Side-chain swaps in a minibinder against a bacterial phosphotransferase

The surface this binder covers, on a phosphotransferase from Gammaproteobacteria, centres on a helix whose small nonpolar side chains are interrupted by a histidine, a glutamate and a glutamine. Around it lie hydrophobic strand residues, a loop rich in histidine and arginine, and the target's amino terminus. The 85-residue binder meets this surface with a leading loop and two helices.

Target sequence: MCLWQRVVEADERRIALQAFDHVDAAHPLRHRDRLHAVHLAEYGAQAMAVHGGLLGQAAGLAPRPGLLVALRGVTLHRDRIDDLDGPLDGEAELLVDSDTGAQYAFVIRHAGDVIAEGRAAVIHP

Starting binder sequence: SKKLLGQTKKEDKEYRKAYKKMTKKVMKEFDKVDSNDPEFKDIFATAMAQLGKAIAYAKDVKELEESFEIIFKEMKKNVKEKLAQ

The predicted pose of the binder on its target:
């Protein structure tokens, strides 16, 4: 299950994505008729995963599992996102790439405003 | 099949069902706390980020469910510790 619908651009360091269904009344993650901003942390984590998958595919590698190792604070600038008309614009940037894993920063915007940001690390066996 | 996360159509359907159930459990706990409190926001956002990673990287639904149990227990522990302050 992917929260993002579109890859806008991607390269070895960075991915830009868009999501459009956060306003959908039938969204599976709605709770009490809202899509809460805590879910932006899931969007961030999945942006990293999509980027990692694209890098592996480009290198001719088989898909491989990644293990989440560390989360370094996720800041949310809103309480809900189901009322944000227009796309969510996501970015994930690869900060450190090593033999055993990677570190990313992510940011999510709506209409140019940052609504969430954070960092995370992934280990590959 | 097609997928930004490299999941088959069958895997996507299974993960969607599990993810909805897991999210409902988390959000029921979120209903019990002051959602405007920055520390509760941080606790729940952290749990959601870990769940987003687990669903992206789990090899099957069993591994996803095992990861969720760990994530959910740690989240509830952090909530309990904050309430005790």

All the effects described here come from structures predicted by computer and assessed at the interface, with nothing measured. Each round makes its swaps in the working design, the best variant so far, and is compared with it.

Round 1 makes T23N and D42M. Thr23, in the binder's first helix, rests on target Leu29, while Asp42, in the second, only grazes target Val74. This variant is likely to bind far more avidly than the starting design, and it becomes the working design. Asn23 stays against Leu29 and hydrogen-bonds to its backbone, and Met42 settles on Val74. An amide suits an exposed backbone and methionine suits a nonpolar patch, so either swap or both may be responsible.

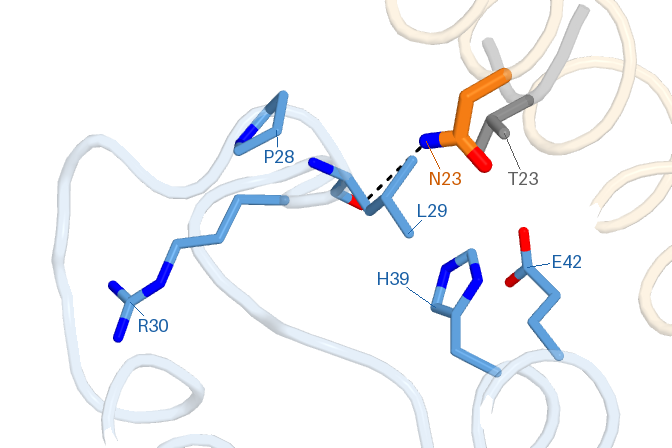
T23N beside target Leu29, Arg30 and His39, with the old side chain gray, the new one orange and target residues blue. Dashes in these pictures mark polar contacts in a single prediction; only those that persist from model to model count as bonds in the text.

Round 2 tries L5R and M42R. Leu5, in the binder's loop, touches target Cys2, and Met42 lies on target Val74. The pair is predicted to weaken binding greatly and is dropped. Neither arginine finds a steady partner, and binder Leu4 loses target Trp4, Gln5 and Val7. Charged groups probably fit poorly at one or both of these nonpolar sites, with the loop dislodged as a result.

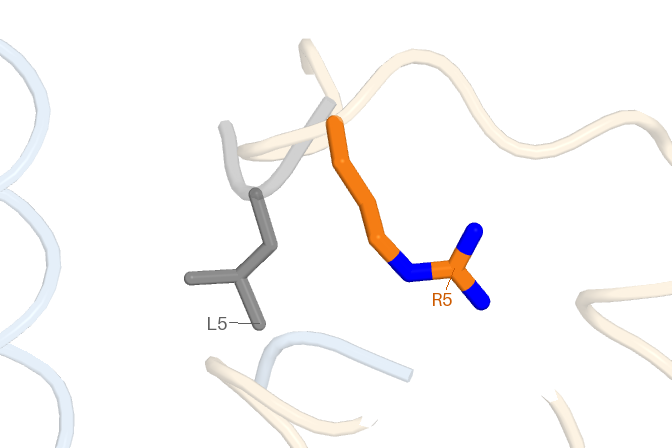
L5R, with the old binder laid onto the new pose and no target residue near enough to draw.

Round 3 brings K3N and K53W. Lys3, in the loop, has no steady partner. Lys53, in the second helix, lies along target Gly66, Leu67, Leu68 and Val122 and hydrogen-bonds to the Gly66 backbone. It would seem that these swaps leave predicted affinity higher, and both are kept. Trp53 retains the lysine's contacts and extends to target Ala45, Met48 and Ala49, while Asn3 meets target Cys2. Fuller coverage by the indole ring may help, as may the added loop contact.

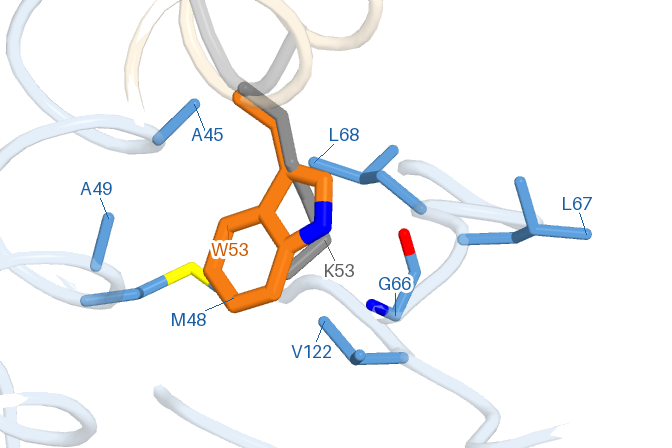
K53W among target Ala45, Met48, Ala49, Gly66, Leu68 and Val122.

Round 4 makes D12Q and Y19N in the first helix. Asp12 hydrogen-bonds to the backbone of target Met1, and Tyr19 touches target Met1 and Leu29 while hydrogen-bonding to Glu42. The variant is likely to bind about as well as the working design, which stands. Gln12 has no lasting contact, and the short Asn19 scarcely reaches the tyrosine's partners. Binder Tyr57 gains target Ala49, but the contacts do not fully explain why the losses cost so little.

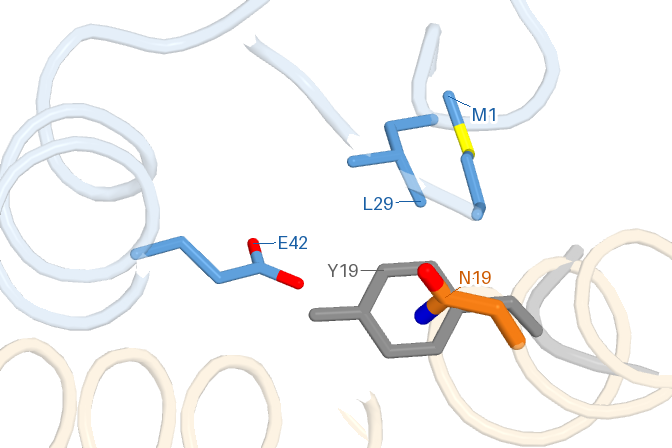
Y19N near target Met1, Leu29 and Glu42.

Round 5 pairs Q7L with M42V. Gln7, in the loop, hydrogen-bonds to the backbone of target Met1, and Met42 now touches target Leu71 and Val74. The swaps have no appreciable effect on modelled binding and are set aside. Leu7 only brushes Met1, and Val42 falls out of contact. Binder Thr46 takes up Leu71, however, so small adjustments by neighbours may compensate.

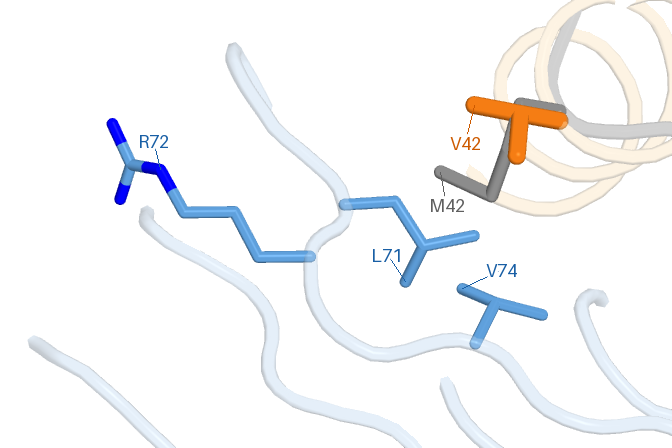
M42V near target Leu71, Arg72 and Val74.

Round 6 tries L4F and Y19L. Leu4 nestles against target Trp4, Gln5, Arg6, Val7 and Val50, and Tyr19 spans target Met1, Leu29 and Glu42. Predicted affinity seems to stay where it was, so neither swap is kept. Phe4 holds most of the leucine's site, while Leu19 retains only Leu29. Another large hydrophobic residue can apparently serve at binder position 4.

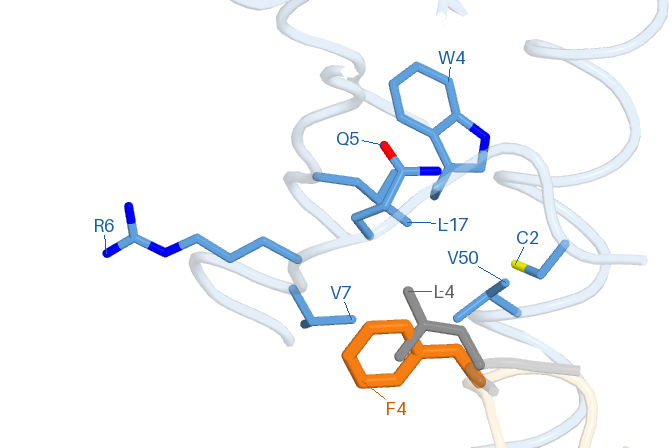
L4F beside target Trp4, Gln5, Arg6, Val7 and Val50.

Round 7 places D12Y and F30Y in the first helix. Asp12 bonds to the backbone of target Met1, and Phe30 just reaches target Val38. The variant is expected to bind about as avidly as the working design and is not adopted. Tyr12 leans on Met1 and Tyr30 on Val38, so modest new packing may simply offset the lost hydrogen bond.

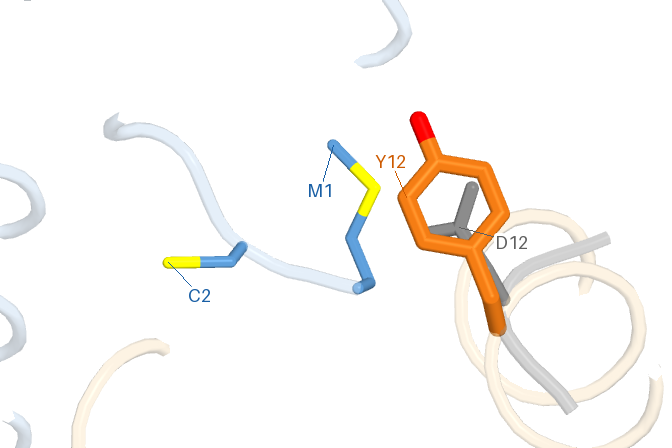
D12Y next to target Met1 and Cys2.

Round 8 makes Q7H and M27R. Gln7 bonds to the backbone of target Met1, and Met27, in the first helix, lies among target His31, His36 and His39. The pair makes no real difference to computed binding and is left behind. His7 hardly meets Met1, while Arg27 keeps His31 and hydrogen-bonds to the backbone of target Arg30. This polar loop probably accommodates arginine because it offers a bonding partner.

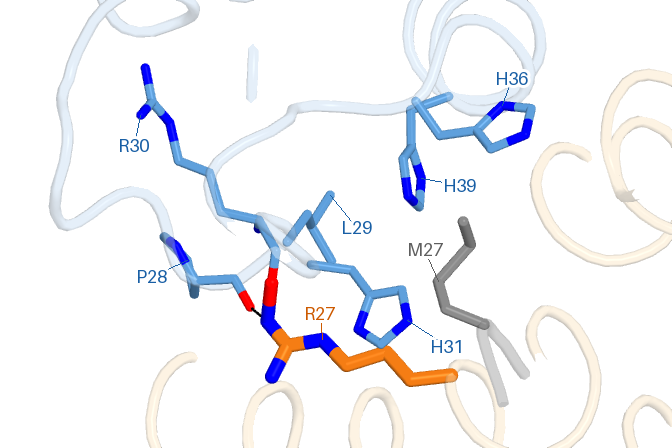
M27R among target Arg30, His31, His36 and His39.

Round 9 combines L4F with D12P. Leu4 sits against target Trp4 through Val7 and Val50, and Asp12 bonds to the backbone of target Met1. It would seem that the combination leaves predicted affinity lower, and it is dropped. Phe4 keeps the leucine's partners, but Pro12 has none, and binder Asn3 loses target Cys2. Since L4F was tolerated in round 6, proline is the likelier cause. Lacking a backbone amide hydrogen, it may distort the first helix.

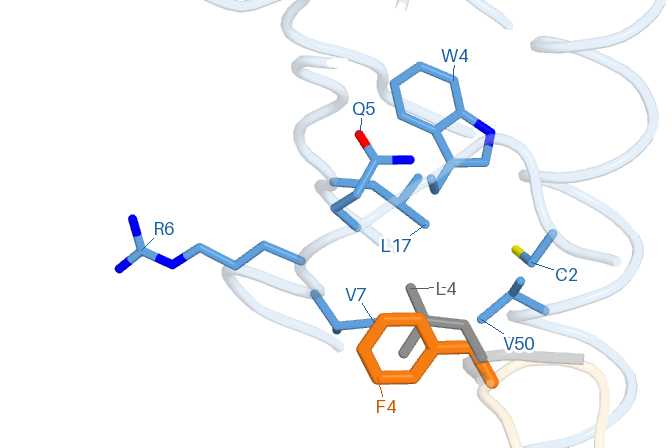
L4F with target Cys2, Trp4, Val7 and Val50 around it.

Round 10 tries D31Q and W53M. Asp31, in the first helix, hydrogen-bonds to target His31 and forms a salt bridge with Arg32, while Trp53 fills the space between the target's central helix and Leu68. The variant is likely to bind about as well as the working design, which is retained. Gln31 keeps the hydrogen bond without the salt bridge, and Met53 touches target Ala45, Met48, Gly66 and Leu68. A flexible nonpolar chain can apparently do much of the ring's work.

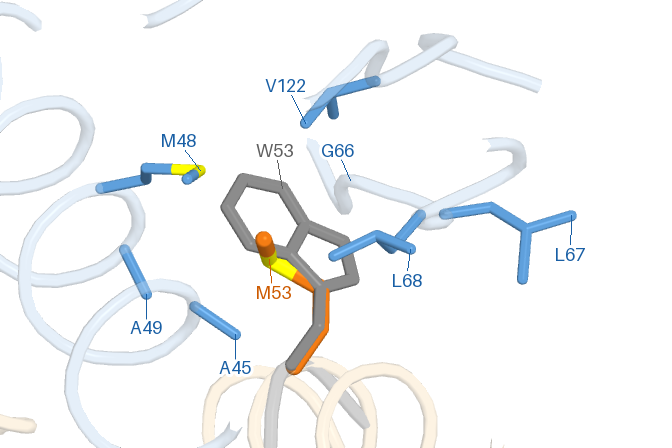
W53M among target Ala45, Met48, Gly66 and Leu68.

Round 11 brings N3Y and R16K. Asn3 touches target Cys2, and Arg16, in the first helix, rests on target Met1 and forms a salt bridge with Asp21. The swaps are predicted to have essentially no effect on binding and are not kept. Tyr3 finds no steady partner, and Lys16 lies against target Met1 and Pro28 without the salt bridge. That charge pair may be worth little, as is common where water competes.

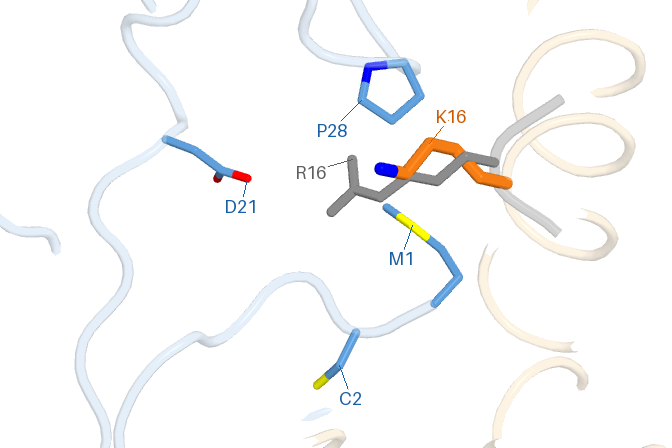
R16K near target Met1, Asp21 and Pro28.

Round 12 makes L5F and W53N. Leu5 touches target Cys2, and Trp53 covers the patch around target Ala45 and Leu68. Modelled affinity appears to remain where it was, and the working design stands. Asn53 keeps only Leu68 and the bond to target Gly66, whereas Phe5 spreads over target Met1, Cys2, Gln46, Ala49 and Val50. A gain at one site could be masking a loss at the other.

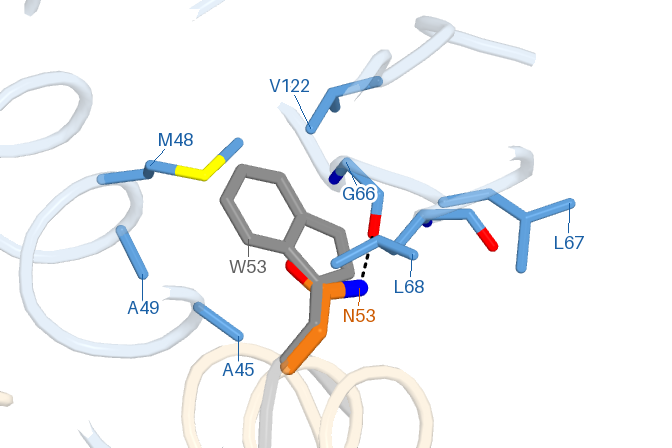
W53N beside target Ala45, Gly66, Leu68 and Val122.

Round 13 puts F44Q and I55L into the second helix. Phe44 skims target Val38, and Ile55 touches target Met1. The variant is expected to bind much as the working design does and is set aside. Gln44 remains at the margin and Leu55 still meets Met1, so the first swap is probably too peripheral, and the second too conservative, to matter.

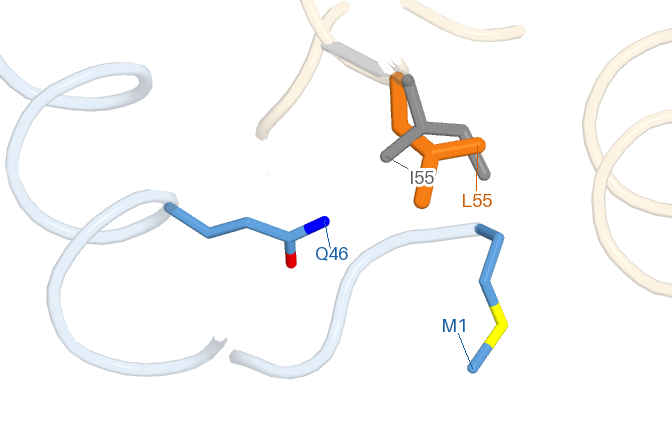
I55L near target Met1 and Gln46.

Round 14 tries D12R and Y57R. Asp12 bonds to the backbone of target Met1, and Tyr57, in the second helix, hovers near target Ala49, Arg64 and Pro65. The pair has no clear effect on predicted binding and is not carried forward. Arg12 only grazes Met1, while Arg57 hydrogen-bonds to the Arg64 backbone, perhaps making up for the bond given away.

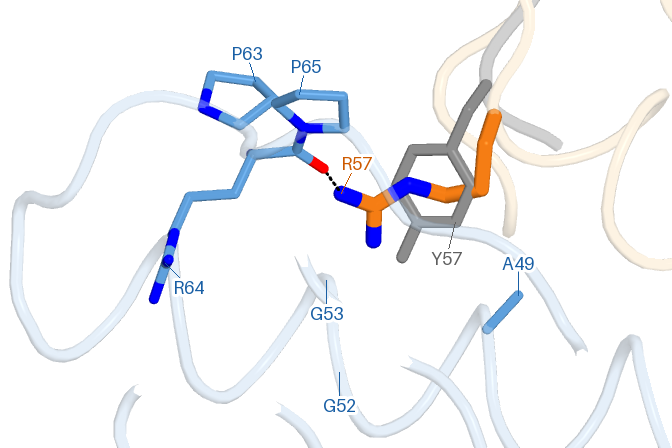
Y57R beside target Ala49, Arg64 and Pro65.

Round 15 makes A45I and M48N in the second helix. The binder's Ala45 scarcely reaches target Val38, Ala41 and Leu71, and its Met48 lies across target Val38, His39 and Glu42. It would seem that computed affinity is left where it was, so neither swap is kept. Ile45 engages target Val38, Val74 and Leu76, but Asn48 holds only Glu42. The nonpolar contact gained and lost may roughly cancel.

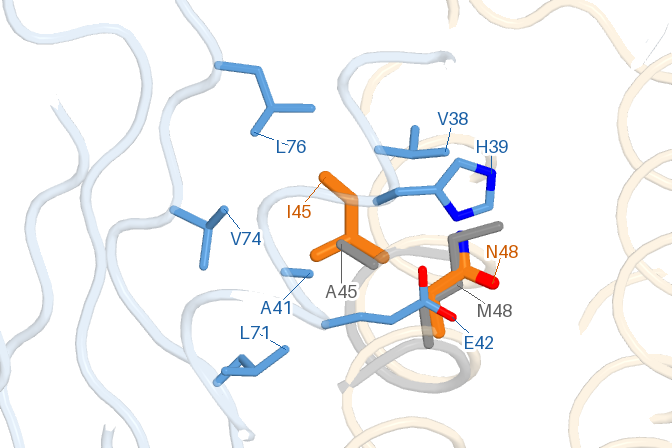
A45I and M48N facing target Val38, His39, Glu42, Val74 and Leu76.

Round 16 pairs R16I with A45I. Arg16 meets target Met1 and Asp21, and the binder's Ala45 sits at the edge of target Val38. The variant is likely to bind about as avidly as the working design, which stays. Ile16 touches target Met1 and Pro28, and Ile45 reaches target Val38, Ala41, Val74 and Leu76. With binder Met48 intact this time, the result suggests that filling this space adds little, unless the lost salt bridge hides a benefit.

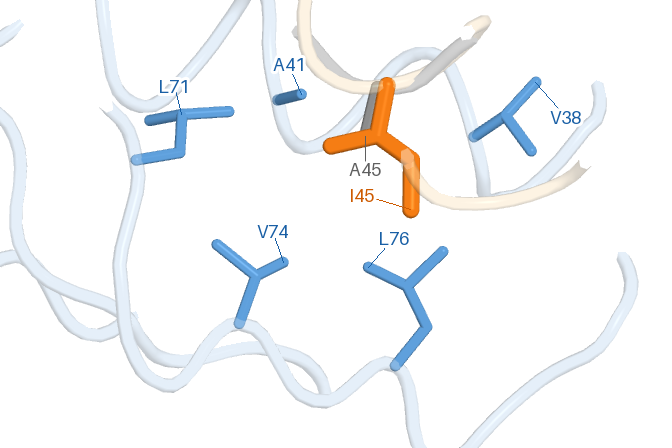
A45I among target Val38, Ala41, Leu71, Val74 and Leu76.

Round 17 tries L4A and A45V. Leu4 contacts target Trp4 through Val7 and Val50, and the binder's Ala45 lightly brushes target Val38 and Ala41. The swaps have little effect on modelled binding and are not adopted. Ala4 keeps only Val50, while Val45 closes on Val38 and Ala41. The contacts do not readily explain why so much loop packing can be spared.

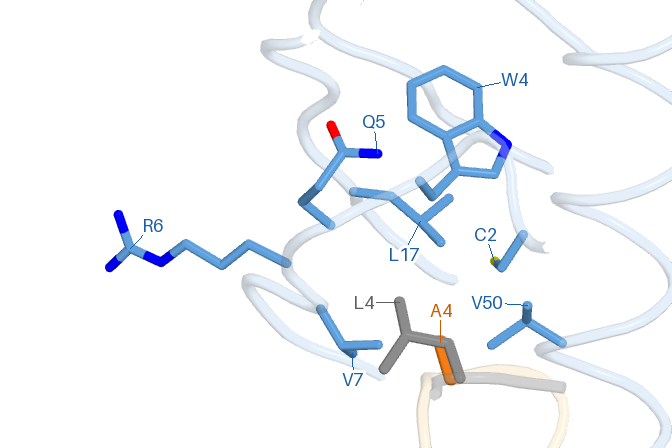
L4A beside target Trp4, Val7 and Val50.

Round 18 makes Y19R and W53M. Tyr19 touches target Met1 and Leu29 and hydrogen-bonds to Glu42, and Trp53 covers the patch around target Ala45 and Leu68. Predicted affinity appears to be higher, and both swaps enter the working design. Arg19 keeps Met1 and Leu29 and forms a salt bridge with Glu42. Met53 retains only target Ala45, while binder Tyr57 gains target Ala49 and Gly66. Because W53M brought no gain alongside D31Q, the arginine's mix of reach and charge is the likelier explanation, though it is never tested alone.

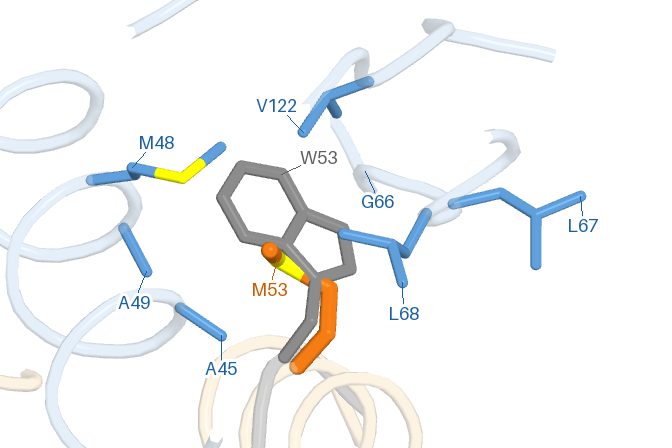
W53M with target Ala45, Ala49, Gly66 and Leu68 around it.

Round 19 brings R16M and M53A. Arg16 now rests on target Met1 and Pro28 and pairs with Asp21, and Met53 touches target Ala45. The variant is likely to bind about as well as the working design and is not kept. Met16 preserves the nonpolar contacts, Ala53 meets target Leu68, and binder Tyr57 reaches target Val122 and His124, possibly using room the methionine has vacated.

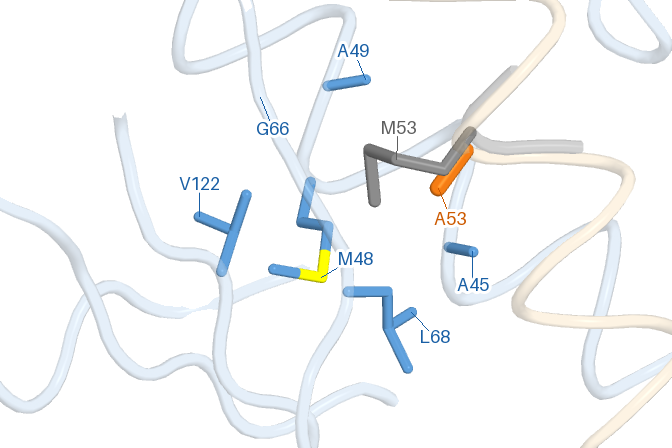
M53A near target Ala45, Leu68 and Val122.

The best design overall is that of round 18. It carries K3N, Y19R, T23N, D42M and K53M relative to the starting sequence and is predicted to bind far more strongly.

Final binder sequence: SKNLLGQTKKEDKEYRKARKKMNKKVMKEFDKVDSNDPEFKMIFATAMAQLGMAIAYAKDVKELEESFEIIFKEMKKNVKEKLAQ

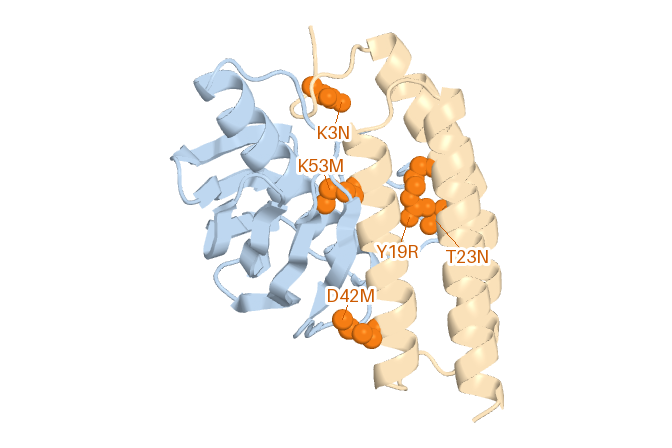
The final complex, with the target pale blue, the binder pale orange and side chains that differ from the start as orange spheres.

The predictions favor a first helix that offers polar partners to the target's central helix and neighbouring loop. Binder Arg19 pairs with target Glu42, and Asn23 bonds to the backbone of target Leu29, with binder Met27 and Asp31 continuing the interface at target His31. Along the second helix they favor mostly nonpolar side chains: binder Met42 on target Leu71 and Val74, binder Met48 on target Val38 and His39, and methionine or tryptophan at position 53, although smaller uncharged residues there are tolerated in combination. In the leading loop, Asn3 meets target Cys2, and leucine or phenylalanine at positions 4 and 5 covers the surface around target Val50.

The predictions argue against placing arginines together at binder positions 5 and 42, and probably against proline at 12. Positions 7 and 16 accept varied side chains, as does 12 otherwise, and extra bulk at 45 brings no evident gain. Since every swap comes with a partner, these preferences are inferences from pairs, and added contact alone does not reliably mean stronger predicted binding.